A glycine, the one residue without a side chain, sat in a loop beside acid-rich helical surface on the target, the nucleoid-associated protein AEYBE204_06485 from Pseudomonadota. The binder modelled against this site was a nanobody. All structures and effects described here are predictions from a structural model, plausible but untested by experiment.

Target sequence: MDLNALMKQAQAVQQKFAEAQEKMNEVTVTGEAGAGLVSVELKGAGVLVKMHIDPSLLTPDEGEVLIDLIVAAHADARKKLDEASSKLMKEAAGPLGNMPNLPKLF

Starting nanobody: EVQLVESGGRLVRTGGSLRLSCAASGSTSGIYAMGWFRQAPGKEREVVALIITSTGRTWHADFVKGRFTISRDNAKNTVYLQMNSLKPEDTAVYYCAAEDLEYTKTYWGQGTQVTVSS

Folding the sequences together gives this model.
Amino acid sequence: MDLNALMKQAQAVQQKFAEAQEKMNEVTVTGEAGAGLVSVELKGAGVLVKMHIDPSLLTPDEGEVLIDLIVAAHADARKKLDEASSKLMKEAAGPLGNMPNLPKLF
Amino acid sequence: EVQLVESGGRLVRTGGSLRLSCAASGSTSGIYAMGWFRQAPGKEREVVALIITSTGRTWHADFVKGRFTISRDNAKNTVYLQMNSLKPEDTAVYYCAAEDLEYTKTYWGQGTQVTVSS
Repeated sequence: MDLNALMKQAQAVQQKFAEAQEKMNEVTVTGEAGAGLVSVELKGAGVLVKMHIDPSLLTPDEGEVLIDLIVAAHADARKKLDEASSKLMKEAAGPLGNMPNLPKLF
Repeated sequence: EVQLVESGGRLVRTGGSLRLSCAASGSTSGIYAMGWFRQAPGKEREVVALIITSTGRTWHADFVKGRFTISRDNAKNTVYLQMNSLKPEDTAVYYCAAEDLEYTKTYWGQGTQVTVSS
């Protein structure tokens, strides 16, 4: 394999991953829990940018359930964000992402 | 993947009691919460009560507090709604629901009719 061709291929892949990271920074997802009683919005690497809490949970007696639903809504959003990240990284890998035995190439 | 089957809805008189059941089957490992919803004719579906499967903690909507109680039998994968002091305003189709984080999905039963006569 030509060393110059290998280096050029590696540089192209690095640029594709940099582009995917820039796209990922603009992704937002919404996670929900308790039939929408709680929702959270995450952006990019996981920055919490918005939250909705149903007023019925804003009483002294509901604090523990509120916490349970916040945790669940965040888990839902985190999973959606991870799925979006995996999709963008797979697209950035192009033909290399579809090759069997790819890990040994790099 | 998850099926929910409600039962127990029927006609009862004002002041009466009724117990609804919802059996969950299939791939239930990802379910973190189960609950009851209701929909009266001409109204939007509204959440009645929820139970967190891992902690057993419950939440009840204000319009049913003190009258309805959600509970769960972990061994049978079944949730219940005990409905006491029933009013004509409680007349609705009652739906069981389960929220799943593994598949990012809410499962719904087909509903059971509760009718409260004066």

Numbering runs sequentially along each chain, not by an antibody scheme. The glycine was the target's G34, and at the start it met the binder's Y32, L50 and E99. Among the nanobody's binding loops, CDR2 lay against the target's E64, V65 and D68, while CDR3 reached its A72, D76 and K79.

## Trial 1: R57W and W59M

The CDR2 swaps R57W and W59M brought a large predicted loss. R57 had formed salt bridges with the target's E64 and D68, and W59 had rested against its L37, S56, L57, E62 and V65. The variant could not be placed reliably. Losing the charge, the broad ring or both may have been responsible.

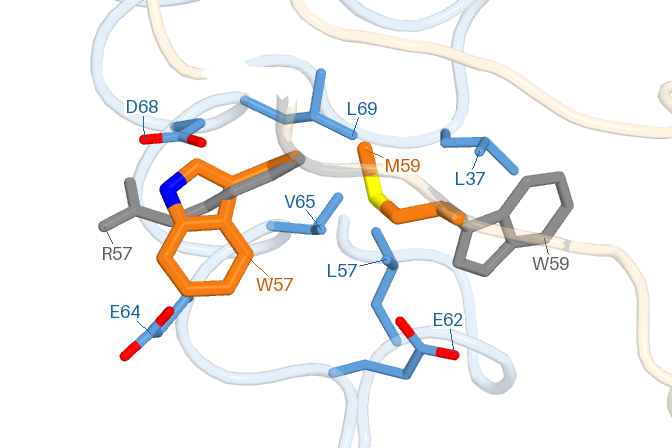
R57W and W59M overlaid on the earlier pose near target L37, E64 and D68, with old side chains gray, new ones orange and target residues blue. Dashes in these pictures mark polar contacts in a single prediction; the text goes by what most predictions agree on, which may be fewer bonds.

## Trial 2: L50H and Y103W

Pairing L50H in the framework with Y103W in CDR3 was predicted to weaken binding greatly. L50 had covered the target's G34, whereas Y103 had only grazed its K79. No dependable binding arrangement emerged, and the two effects could not be separated.

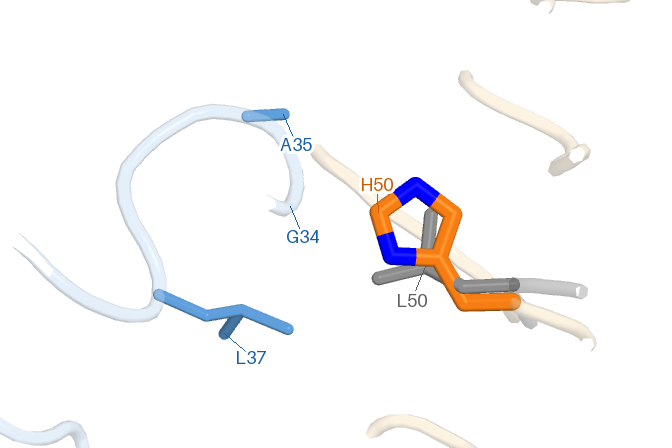
L50H beside the target's G34, A35 and L37.

## Trial 3: T58L

T58L in CDR2 left predicted binding about the same. Threonine and leucine alike only brushed the target's E62 and V65, suggesting a peripheral position. The binder's R57 gained contact with target V65, but the starting design remained the current lead.

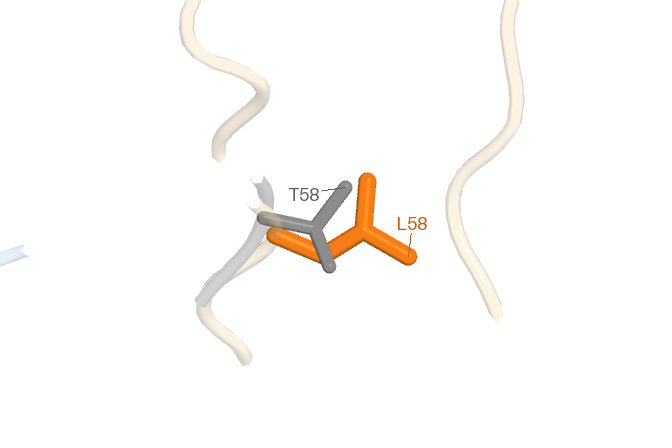
T58L, with no target residue near enough to be drawn.

## Trial 4: E99Q and T104V

A large predicted loss followed the CDR3 swaps E99Q and T104V. E99 had hydrogen-bonded to the backbone of the target's G34 and A35, while T104 had lightly touched its D76, K79 and K80. The variant's placement was uncertain. A neutral amide may suit that backbone less well than a carboxylate, although either swap could have contributed.

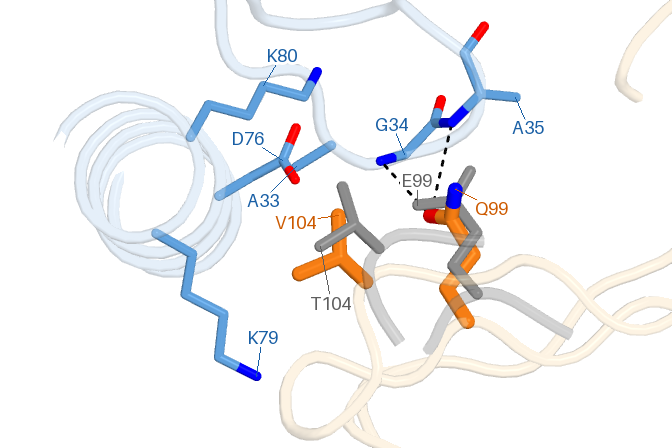
E99Q and T104V with the target's G34, A35, D76, K79 and K80.

## Trial 5: Y103D

Y103D in CDR3 gave a predicted gain, and the variant became the current lead. Tyrosine had skimmed the target's K79, and aspartate made no lasting contact. The binder's R57 gained packing against target V65, but that had also happened without benefit in trial 3, so the contacts did not explain the result.

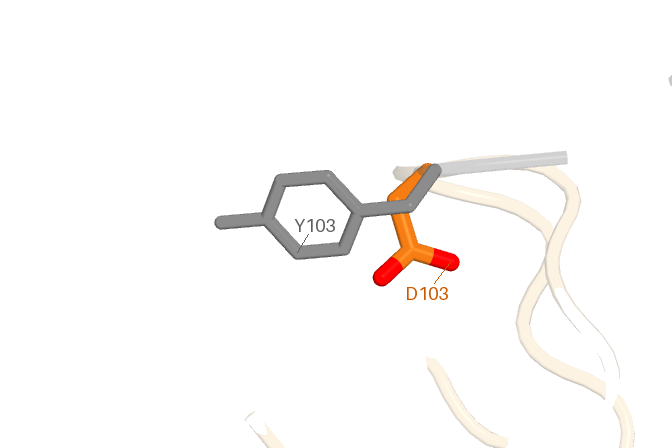
Y103D, with no target residue close enough to appear.

## Trial 6: Y32S and I52V

Together, Y32S in CDR1 and I52V in CDR2 were predicted to strengthen binding, and both were carried forward. Serine gave up the tyrosine's packing on the target's A33 and A72 and its hydrogen bond to the G34 backbone. Valine kept the isoleucine's contact with target D68.

New packing appeared elsewhere, with the binder's T55, E99 and T104 meeting the target's D68, A33 and K80, respectively. Smaller side chains may have let the surfaces settle together, though neither swap could be credited alone.

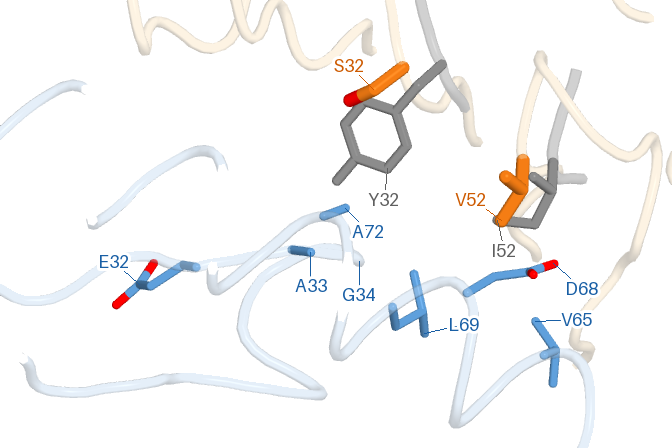
Y32S and I52V near the target's A33, G34, D68 and A72.

## Trial 7: E99W

The CDR3 swap E99W produced a large predicted loss. Glutamate had lain against the target's A33 and G34 and bonded to the backbone of G34 and A35. With tryptophan, no convincing complex formed. Its bulky ring cannot accept hydrogen bonds as a carboxylate does, which probably made it a poor partner for this loop.

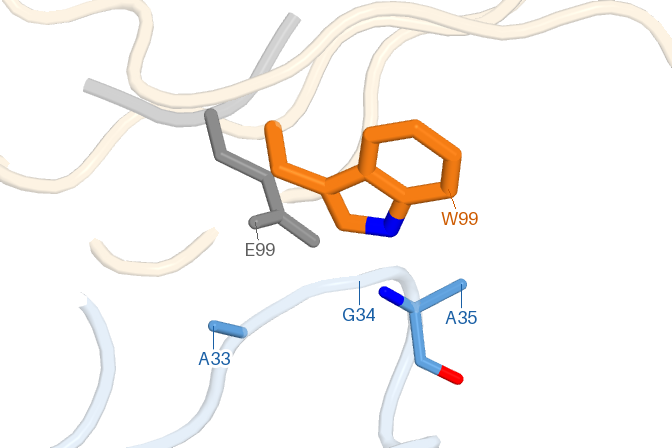
E99W at the target's A33, G34 and A35.

## Trial 8: T104V and T106D

Predicted binding fell sharply with T104V and T106D in CDR3. T104 had packed against the target's D76, K79 and K80, but valine scarcely reached K80, and the binder's L101 lost contact with target A75. Neither residue at position 106 engaged the target consistently, so any effect there was probably indirect.

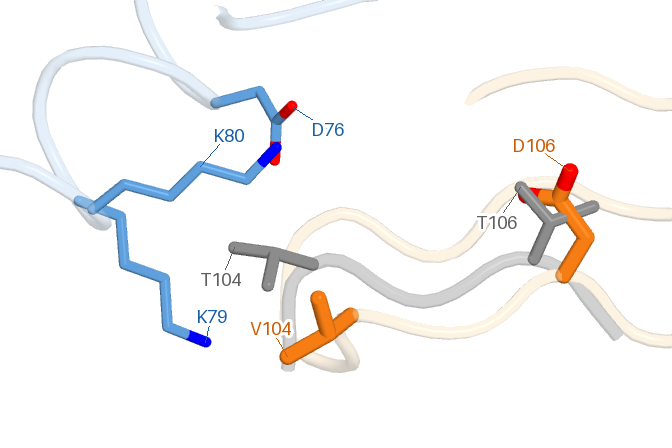
T104V and T106D with the target's D76, K79 and K80.

## Trial 9: R57H

R57H in CDR2 made no appreciable difference to predicted binding and was not kept. Histidine preserved the packing against the target's E64, V65 and D68, and replaced arginine's salt bridges to E64 and D68 with hydrogen bonds. This acidic patch apparently accepted a hydrogen-bond donor in place of a full positive charge.

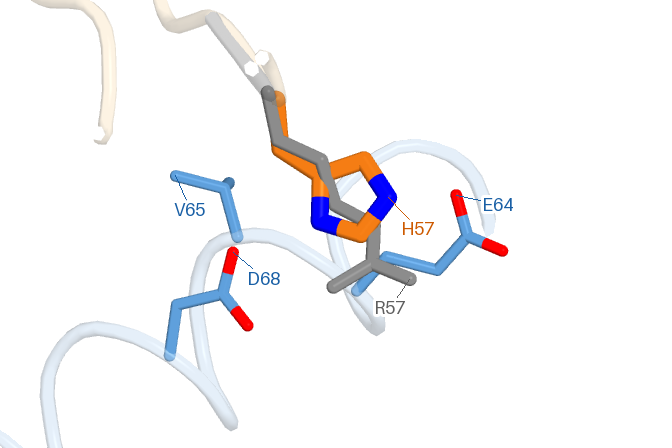
R57H facing the target's E64, V65 and D68.

## Trial 10: T104I

T104I in CDR3 was predicted to weaken binding. Isoleucine retained contact with the target's K79 and K80 but lost D76, and the binder's L101 no longer rested on target A75. Threonine's small, polar side chain may have been a better neighbour for the aspartate.

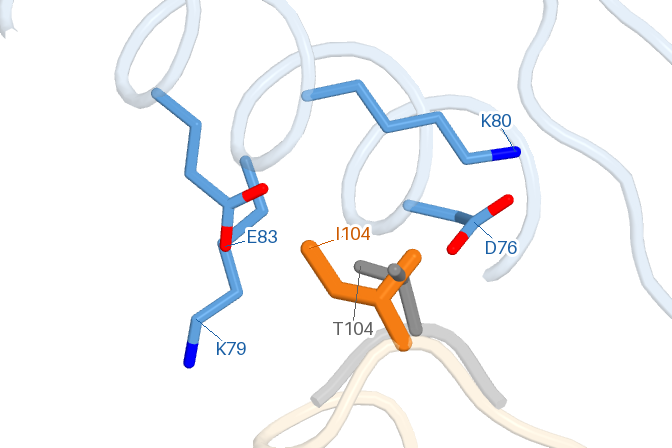
T104I beside the target's D76, K79, K80 and E83.

## Trial 11: T104V

On its own, T104V gave a predicted loss. Valine also kept the target's K79 and K80 while losing D76. Because valine is nearly threonine's size, the missing hydroxyl was a likelier cause than bulk. The loss was smaller than in trial 8, suggesting that T106D had added to the damage there.

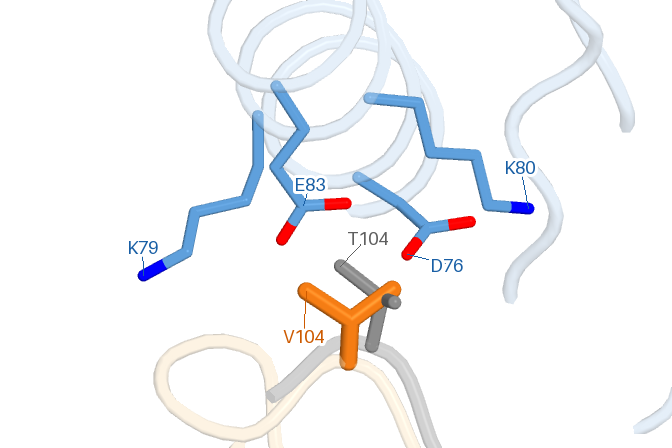
T104V beside the target's D76, K79, K80 and E83.

## Trial 12: L50D

The framework swap L50D was predicted to weaken binding severely. Leucine had fitted against the target's G34 and L37, and the aspartate variant had no trustworthy placement. Burying a charge against glycine and leucine would strip away its water with little compensation, a likely reason for the loss.

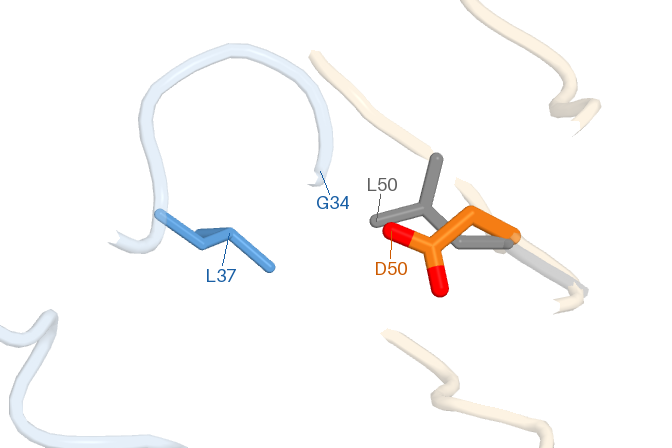
L50D overlaid on the earlier pose, next to the target's G34 and L37.

## Trial 13: L101Y

L101Y in CDR3 led to a predicted loss. Leucine had spanned the target's A75 and D76, whereas tyrosine held only A75. The longer, flat side chain may have fitted this helical surface less closely.

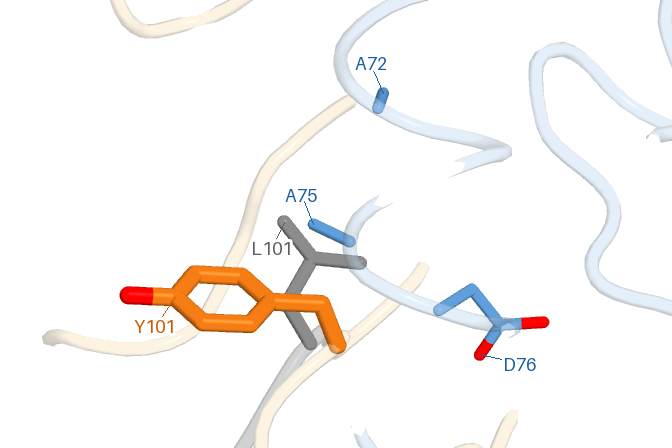
L101Y near the target's A72, A75 and D76.

## Trial 14: L50H and E99T

Combining framework L50H with E99T in CDR3 caused a large predicted loss. L50 had touched the target's G34 and L37, and E99 had bonded to the backbone of G34 and A35. The variant's position was unresolved. Threonine may have been too short or histidine too polar, but the trial could not distinguish these explanations.

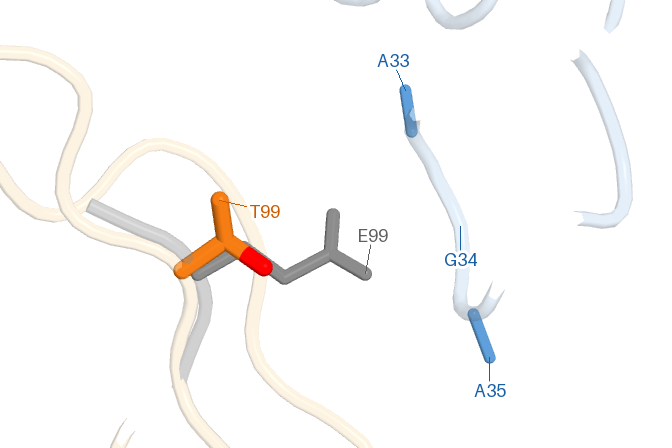
E99T overlaid on the earlier pose at the target's A33, G34 and A35.

## Trial 15: T55N and E99R

With T55N in CDR2 and E99R in CDR3, the predicted loss was large. T55 had packed against and hydrogen-bonded to the target's D68, and E99 had held the glycine loop. No reliable complex remained. Arginine's inability to replace a carboxylate as an acceptor would fit the other results at position 99, although T55N may have shared the cost.

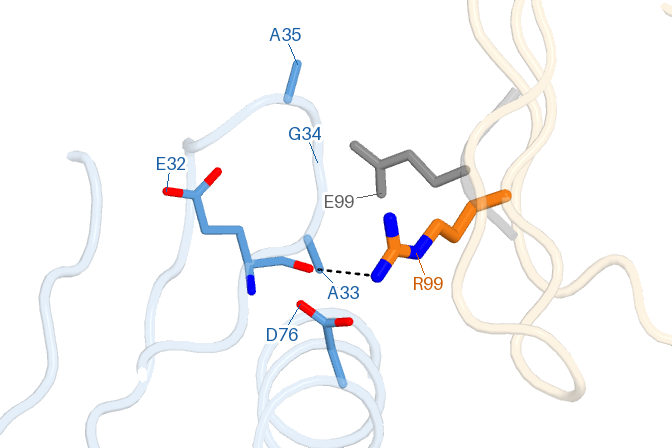
E99R among the target's E32, A33, G34, A35 and D76.

## Trial 16: A33V

A33V in the binder's CDR1 yielded a predicted gain and was kept. Alanine had made no persistent contact, while valine just reached the target's G34 and L69. The binder's E99 stopped packing on G34 but retained its hydrogen bonds to the loop. Valine may have filled a small gap, though such light contacts only partly explained the gain.

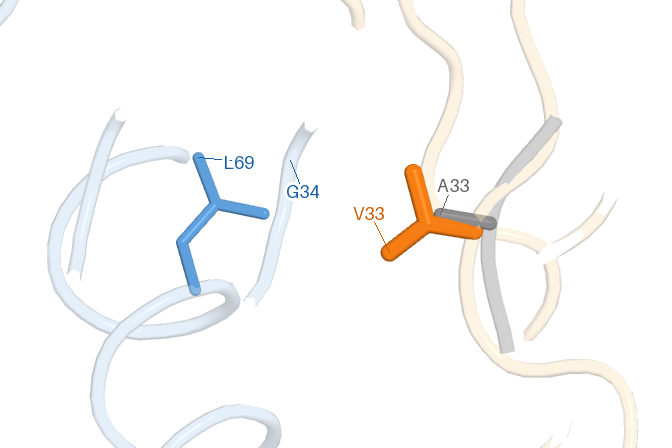
The binder's A33V near the target's G34 and L69.

## What the predictions favored

The best design carried Y32S, A33V, I52V and Y103D, which together amounted to a large predicted gain over the start, with a confidently modelled interface.

Final nanobody: EVQLVESGGRLVRTGGSLRLSCAASGSTSGISVMGWFRQAPGKEREVVALIVTSTGRTWHADFVKGRFTISRDNAKNTVYLQMNSLKPEDTAVYYCAAEDLEDTKTYWGQGTQVTVSS

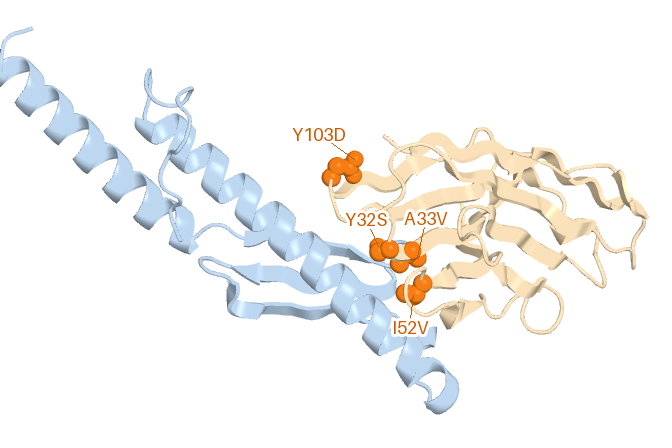
The final complex, with the target pale blue, the binder pale orange and side chains that differ from the start as orange spheres.

At the target's glycine loop, the predictions favored glutamate at binder position 99 to bond with the backbone, and nonpolar leucine at 50 to cover G34 and L37. The binder's F37 and V47 lay against target A35 but were never varied.

At the target's acidic E64 and D68, either arginine or histidine served at binder position 57, with V52 and T55 also meeting D68. The binder's W59 covered target L37, S56 and L57 and hydrogen-bonded to S56, and its K65 paired with target E62, though neither was tested alone. Further along the helix, the models preferred leucine at binder position 101 and hydroxyl-bearing threonine at 104, while the backbone of E102 bonded to target K79.

The predictions argued against a charge at binder position 50, aromatic rings at 99 or 101, and purely nonpolar side chains at 104, and every variant lacking E99 fared far worse. They favored keeping these central contacts and adjusting their surroundings, with valine at 33, aspartate at 103, and the smaller pair of serine at 32 and valine at 52.